The starting design is a minibinder of 68 residues that lays two helices against a largely helical DED domain-containing protein from Bacilli.

The target sequence is MANLKRNMIELVTDVKEGELVTKKYLTPPFIPLTVVYTAIDLISEIEKENKASEKDLIDKLIDFVAKDLYKEQFSKDELINGLHAPDAIGVLQAQIMFIAQGQQSDETKKFLEKKN

The starting binder sequence is SQEEIELLERLIRKLERIMRASARRMPEYLREHGGDTTGIRYQMYSLLYRASRARADIYREELAEARS

Backbone model:
Amino acid sequence: MANLKRNMIELVTDVKEGELVTKKYLTPPFIPLTVVYTAIDLISEIEKENKASEKDLIDKLIDFVAKDLYKEQFSKDELINGLHAPDAIGVLQAQIMFIAQGQQSDETKKFLEKKN
Amino acid sequence: SQEEIELLERLIRKLERIMRASARRMPEYLREHGGDTTGIRYQMYSLLYRASRARADIYREELAEARS
Repeated sequence: MANLKRNMIELVTDVKEGELVTKKYLTPPFIPLTVVYTAIDLISEIEKENKASEKDLIDKLIDFVAKDLYKEQFSKDELINGLHAPDAIGVLQAQIMFIAQGQQSDETKKFLEKKN
Repeated sequence: SQEEIELLERLIRKLERIMRASARRMPEYLREHGGDTTGIRYQMYSLLYRASRARADIYREELAEARS
């Protein structure tokens, strides 16, 4: 059987002496179609909420990634506080694109190669 | 199966609607914001377009296989 695709996210947990302390999480080894359907519903909901605040839109991505994609391996607060703000939207978008397209991030590929 | 074909057709129509709406809103946003592509709302429309297009492409391939 071919290896199931997993994606990775790296969250900052601390800053010590100018260095980042991080933890890496992988998506579950099996992702059911219901997660894909949930992502489609999320996309539809965001499209329909023309006047939602930017915070509300980001919160919807946060909720999906923490709860549905990573199955609460980390809390919403750990996700919000673990992303470097200038990069946060791109990181969250890459997680959505993983579900939509099945494309692993470059960071995931590098991480999985080192584990072998 | 016919049930799988009908499901794929519904999902594709939903994704195509999202894709078209997102594609329409992006130039509207740019006109209102002087061509600024860095705003979060614009980035969200871009995500919606890319994600819905990618998923619809997958379902179109699956639909073609289901019909063959």

On the binder's first helix, L15 and I18 rest against target I40 and I43 respectively, while K14, R17 and R25 form salt bridges with target D41 or E47. On the second, binder M44, L47 and L48 cover a nonpolar surface that includes target I43, I46, L57, L61, I96 and M97. All structures and binding effects described here are computed, and none has been tested by experiment.

The first trial puts I18W and A54H into the binder, and predicted affinity falls sharply. Binder I18 originally lies against target I43, S44 and E47, and A54 against target Q101. The variant cannot be placed reliably, so its contacts are unknown. Both swaps add bulk and may crowd the interface, but neither is tested alone.

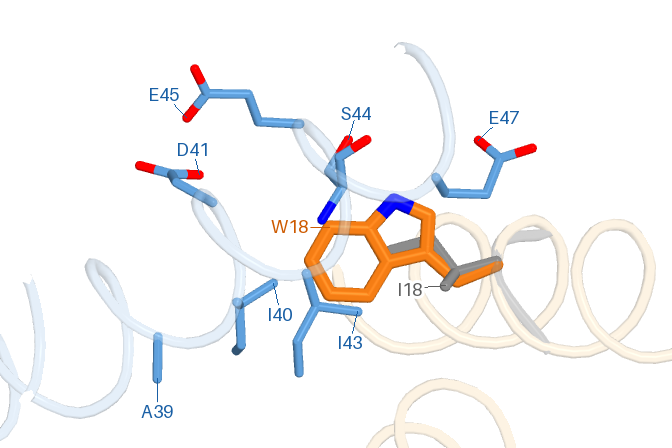
I18W, with the variant laid onto the earlier pose near target I40, I43, S44 and E47; in close-ups, old side chains are gray, new ones orange and target residues blue. Each close-up shows one of several predicted models, with close polar atoms joined by dashes; some don't hold up in repeat predictions, and the text doesn't count them.

For this binder, R17L with R25M is predicted to hinder binding severely. Both arginines form salt bridges with target E47, and they also hydrogen-bond to target S44 and the E47 backbone, respectively. No dependable pose emerges. Leucine and methionine cannot supply these polar bonds, which plausibly explains the loss.

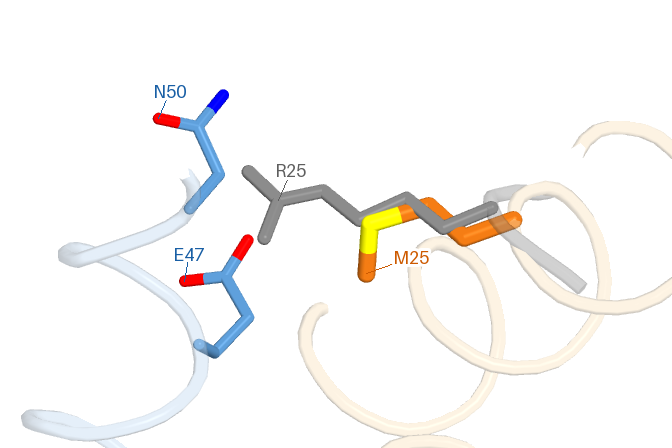
R25M beside target E47 and N50.

The model output for L15F with R25K is greatly impaired binding. Binder F15 still meets target I40, while K25 keeps the backbone hydrogen bond to target E47, loses the salt bridge and gains a hydrogen bond to target N50. Binder K14 also loses its bridge to target D41, and binder L47 leaves target L61. The larger ring may shift how the helices sit.

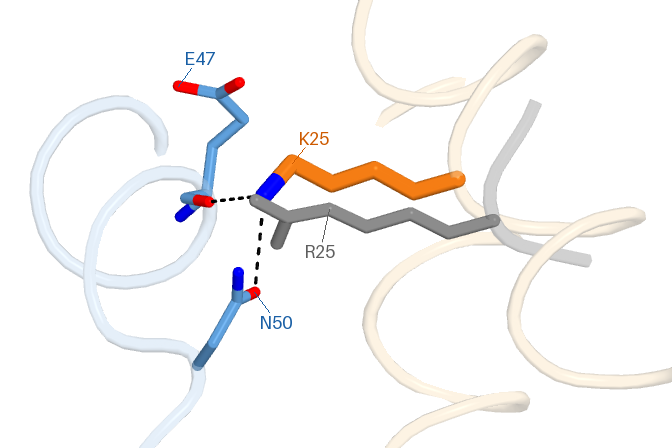
R25K beside target E47 and N50.

Put simply, R25K with Y45L is expected to leave the binder sticking about as tightly as before. Here K25 retains both interactions with target E47 and bonds to target N50, while binder position 45 has no consistent contact with either side chain. Lysine thus seems tolerable, pointing to L15F as the likelier problem in the previous trial.

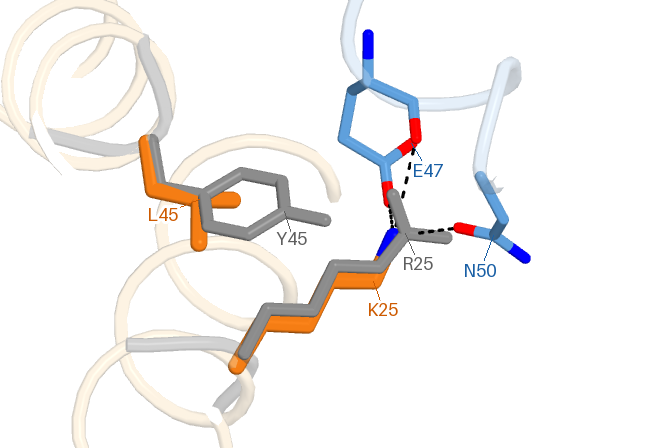
R25K and Y45L, with target E47 and N50.

When Q43V and I58T enter the binder, predicted affinity falls. Binder V43 keeps the backbone hydrogen bond to target Q93 but no longer reaches target I89. Binder T58 gives up isoleucine's contact with target Q101 and only grazes target A100. Both side chains are smaller, so reduced coverage is a reasonable explanation.

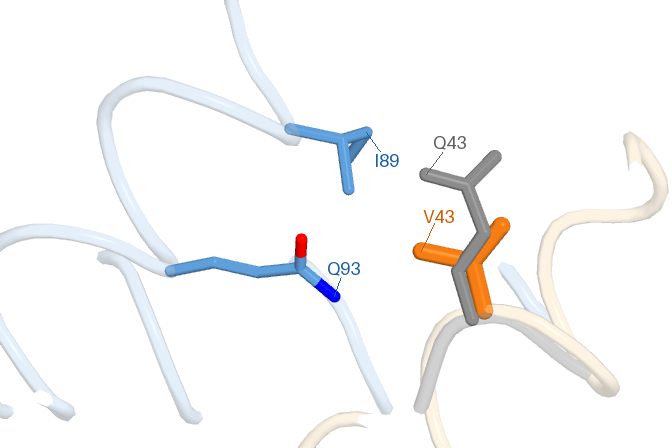
Q43V with target I89 and Q93.

The pair R25S and L47P is modelled as a major hindrance to binding. Serine is uncharged and probably too short to replace binder R25 at target E47. Proline displaces a leucine nestled among target L61, Q93, I96 and M97, and tends to break helices. Either could explain why the variant finds no credible pose.

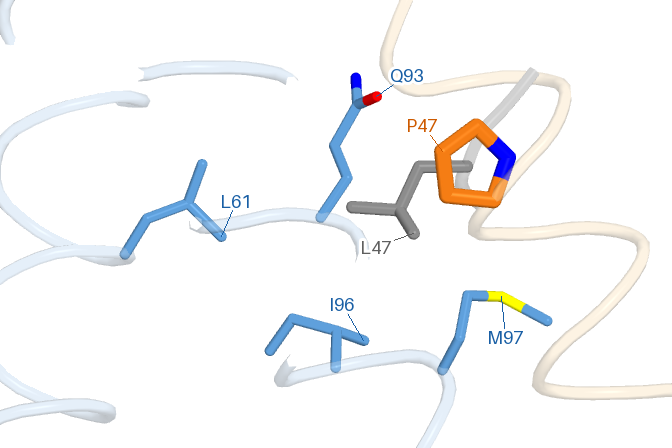
L47P with target L61, Q93, I96 and M97.

For L7F, R17Q, R50W and R55N together, the model gives much weaker binding. Binder L7 only brushes target Y37, but the arginines do more: R17 pairs with target E47, R50 hydrogen-bonds to target Q93, and R55 bonds to the backbone of target I99 and A100. The variant's placement is uncertain, and the loss cannot be assigned to any one swap.

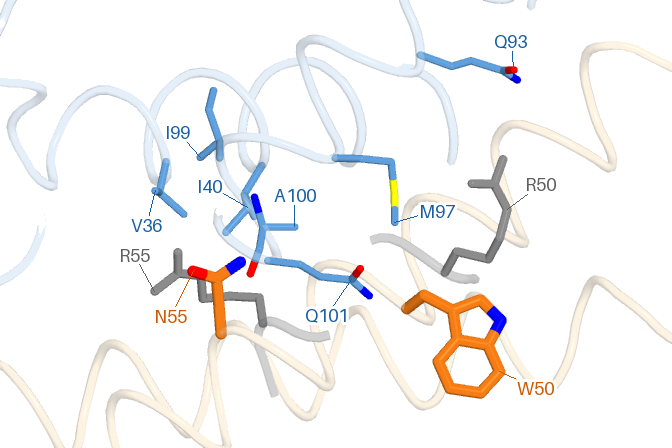
R55N and R50W with target V36, I40, Q93, M97, I99 and A100.

Q43R with L47F makes the binder stick more tightly in the prediction. Binder R43 preserves the contact with target I89 and the backbone bond to target Q93. Binder F47 stays against target Q93 and I96 and now reaches target I43, though its contacts with target L61 and M97 lapse, as does binder R50's bond to target Q93. The ring may fill this nonpolar surface better, although R43 could contribute. Both swaps pass into the working design.

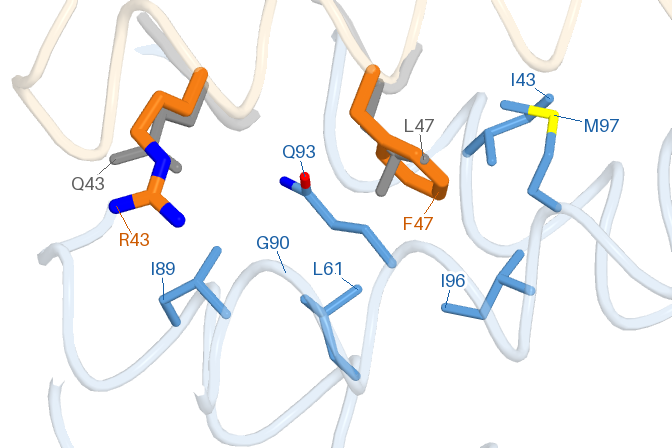
L47F and Q43R with target I43, L61, I89, Q93, I96 and M97.

Adding A51L, R55L, Y59F and R67K to the working design raises predicted affinity. Binder L51 presses against target I43 and M97, which alanine scarcely reaches. Binder L55 forfeits arginine's backbone hydrogen bonds but lies against target V36, I40 and A100. Binder F59 keeps the contact with target I40, and position 67 remains off the interface. Elsewhere, binder F47 gains target L61 and binder L11 gains target Y37, while contacts with target Q101 disappear. Fuller hydrophobic coverage probably outweighs the lost bonds, and all four swaps are carried forward.

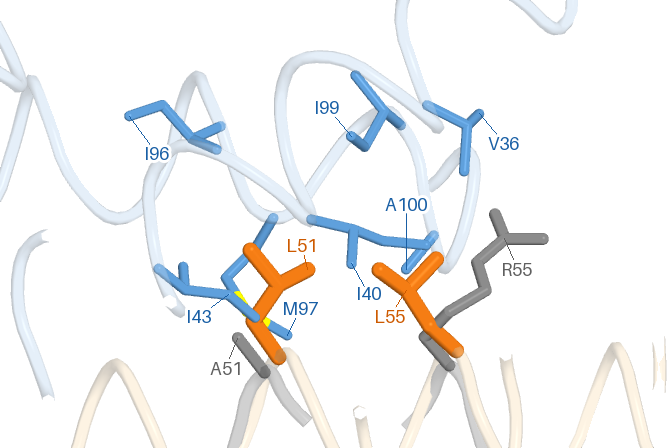
R55L and A51L with target V36, I40, I43, M97 and A100.

For this binder, P27A with L48A is predicted to help binding. Binder position 27 has no lasting target contact before or after, though alanine generally suits a helix better than proline. Binder A48 keeps target I43 but relinquishes target I46 and E47, which binder Y45 now covers, and binder R25 settles against target N50. The smaller residue may make room for this arrangement, or the gain may come from the helix. Both swaps join the working design.

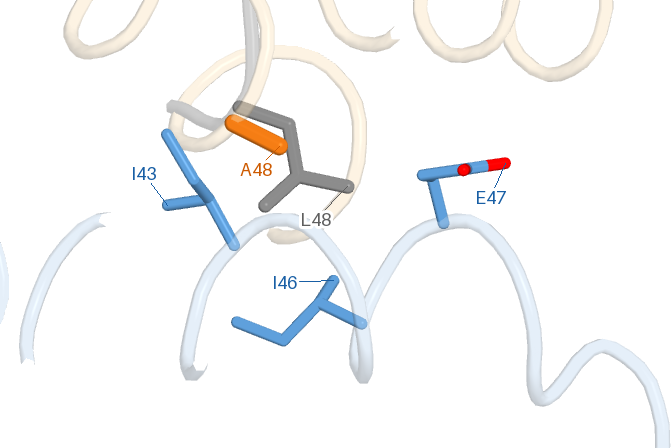
L48A with target I43, I46 and E47.

The model output for L7Q with R41E is impaired binding. Binder position 7 remains at the fringe of target Y37. Binder R41 hydrogen-bonds to the backbone of target loop residues N50 and A52, whereas E41 makes no stable contact. Glutamate cannot donate hydrogen bonds to backbone carbonyls, making it the likelier cause. The working design is unchanged.

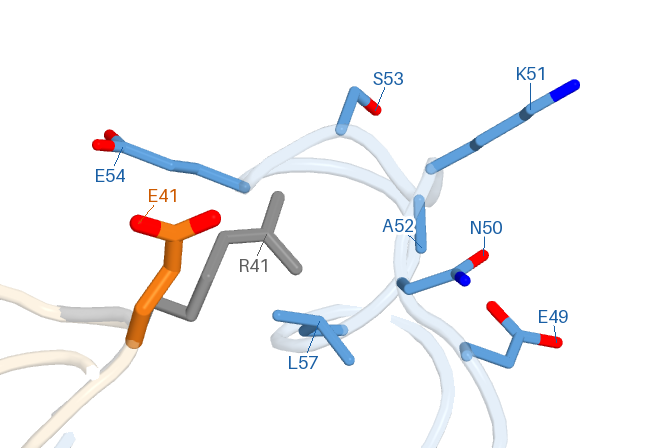
R41E with target N50, K51, A52, S53 and E54.

With M44D and L51V, the binder is expected to stick far less tightly. Binder M44 lies against target L57, I58 and L61. Aspartate abandons these for a hydrogen bond to target Q93 and brings its negative charge near target E54. Since binder V51 still meets target I43 and M97, lost packing and repulsion at position 44 probably dominate.

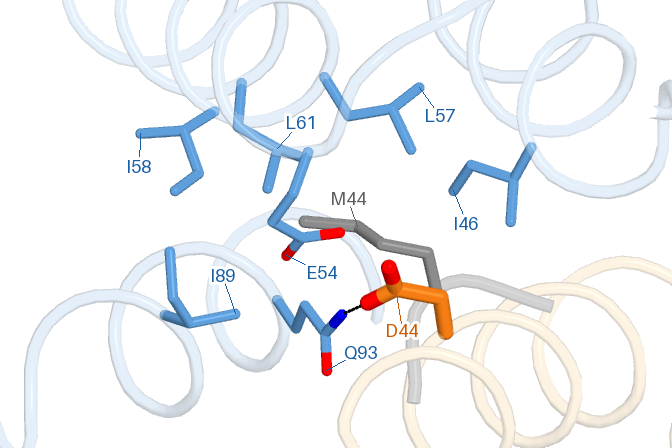
M44D with target E54, L57, I58, L61 and Q93.

When M44Q, L51H, L55M and I58V go into the binder, predicted affinity drops steeply. Binder Q44 keeps target L57 and bonds to target Q93, but loses target I58 and L61. Binder H51 extends to target I96 and A100, placing a polar ring on a nonpolar surface. Binder M55 retains leucine's partners, while V58 hardly reaches target A100. The swaps are confounded, but the result fits a preference for hydrophobic residues at binder positions 44 and 51.

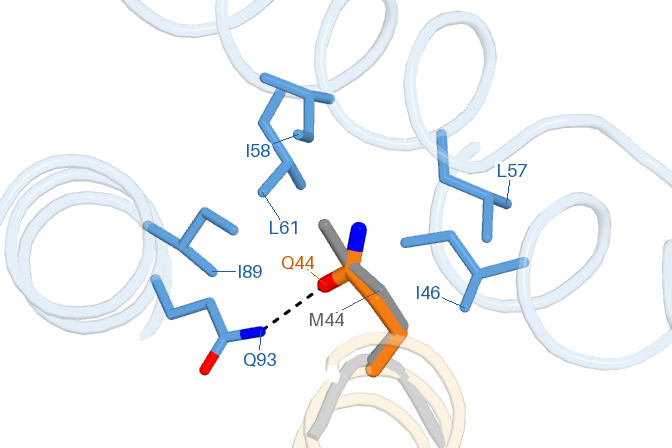
M44Q with target L57, I58, L61 and Q93.

R25I with L51F hinders binding in the model. Binder I25 loses the backbone bond to target E47 and the contact with target N50. Binder F51 spreads beyond target I43 and M97 to A39, I96, I99 and A100, yet binder Y45 loses target I46 and E47, and binder F47 loses target L61. The ring may displace its neighbours, or its wider reach may fail to offset the missing arginine.

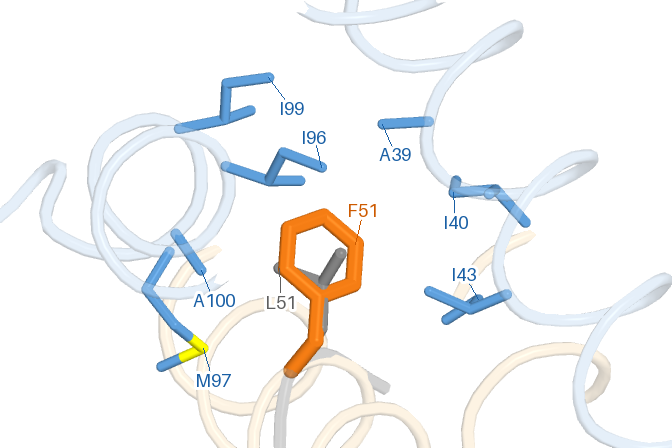
L51F with target A39, I43, I96, M97, I99 and A100.

For A21I with Y45V, the computed result is weaker binding. Binder I21 meets target E47 as alanine does, but V45 retains only a faint touch on target I46 in place of tyrosine's cover of I46 and E47. New hydrogen bonds from binder R25 evidently do not compensate. Position 45 tolerated leucine while it lay off the interface, so the ring may matter only now that it is engaged, although crowding by I21 is also possible.

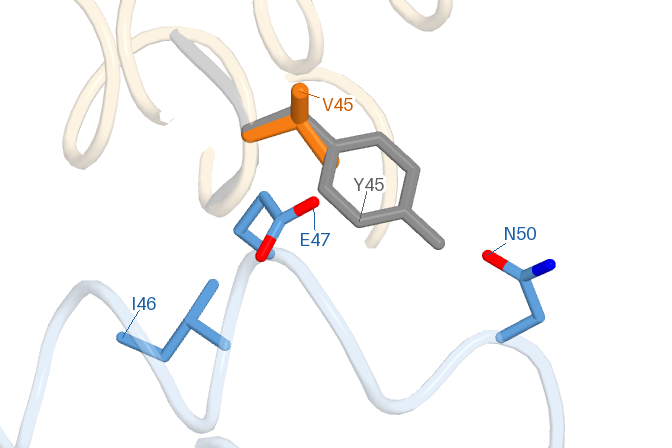
Y45V with target I46, E47 and N50.

Put simply, L11I, Y45N, F47L and A54G are predicted to loosen the binder's hold greatly. Binder I11 keeps target Y37, but N45 only skims target I46 and E47, and L47 loses target I43, I46 and L61. Binder G54 remains peripheral and may destabilize its helix. Although binder R17 regains a salt bridge with target E47, removing both aromatic rings plausibly costs more.

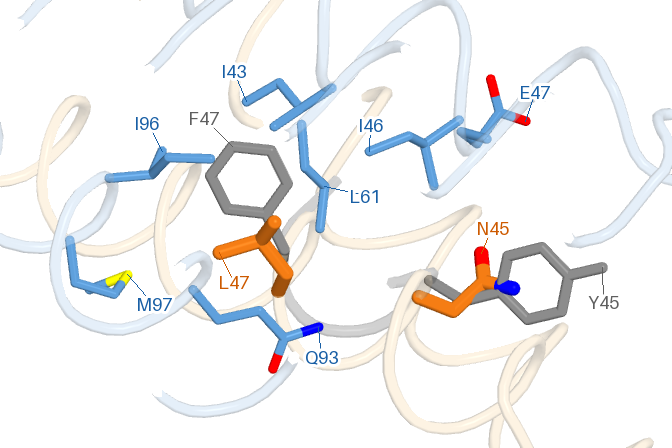
F47L and Y45N with target I43, I46, E47, L61, Q93, I96 and M97.

The best design overall is the working design from the tenth trial, carrying P27A, Q43R, L47F, L48A, A51L, R55L, Y59F and R67K. It is predicted to bind far better than the start, with a confidently modelled interface.

Its sequence is SQEEIELLERLIRKLERIMRASARRMAEYLREHGGDTTGIRYRMYSFAYRLSRALADIFREELAEAKS

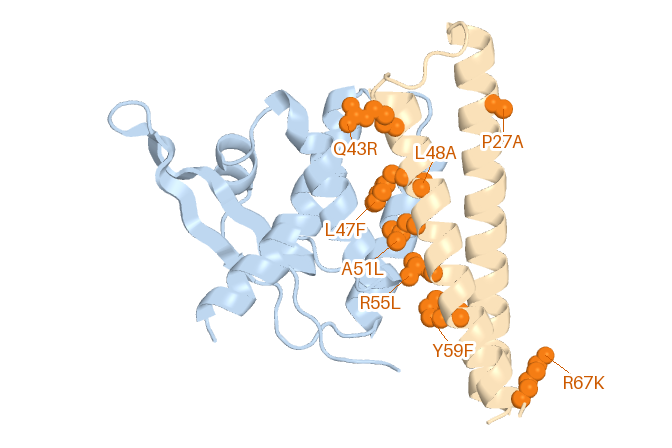
The whole final complex, with the target pale blue, the binder pale orange and side chains that differ from the start shown as orange spheres.

Against this target, the predictions favor a hydrophobic second helix with polar anchors at its margin, though these preferences are inferred from combined swaps. Binder M44 covers target L57, I58 and L61, and F47 spans the surface around target I43, L61 and I96. Leucines at binder positions 51 and 55 extend the cover to target M97, V36 and A100, while a small residue at 48 accompanies Y45 lying over target I46 and E47. At the margin, the predictions favor long, basic hydrogen-bond donors: arginine, or possibly lysine, at binder position 25 for target E47, and arginine at 41 for the target's N50 and A52 backbone. They disfavor polar or acidic residues at binder position 44, acid at 41, bulky rings at 15 and 18, smaller side chains at an engaged 45 or 47, and proline or glycine within the second helix.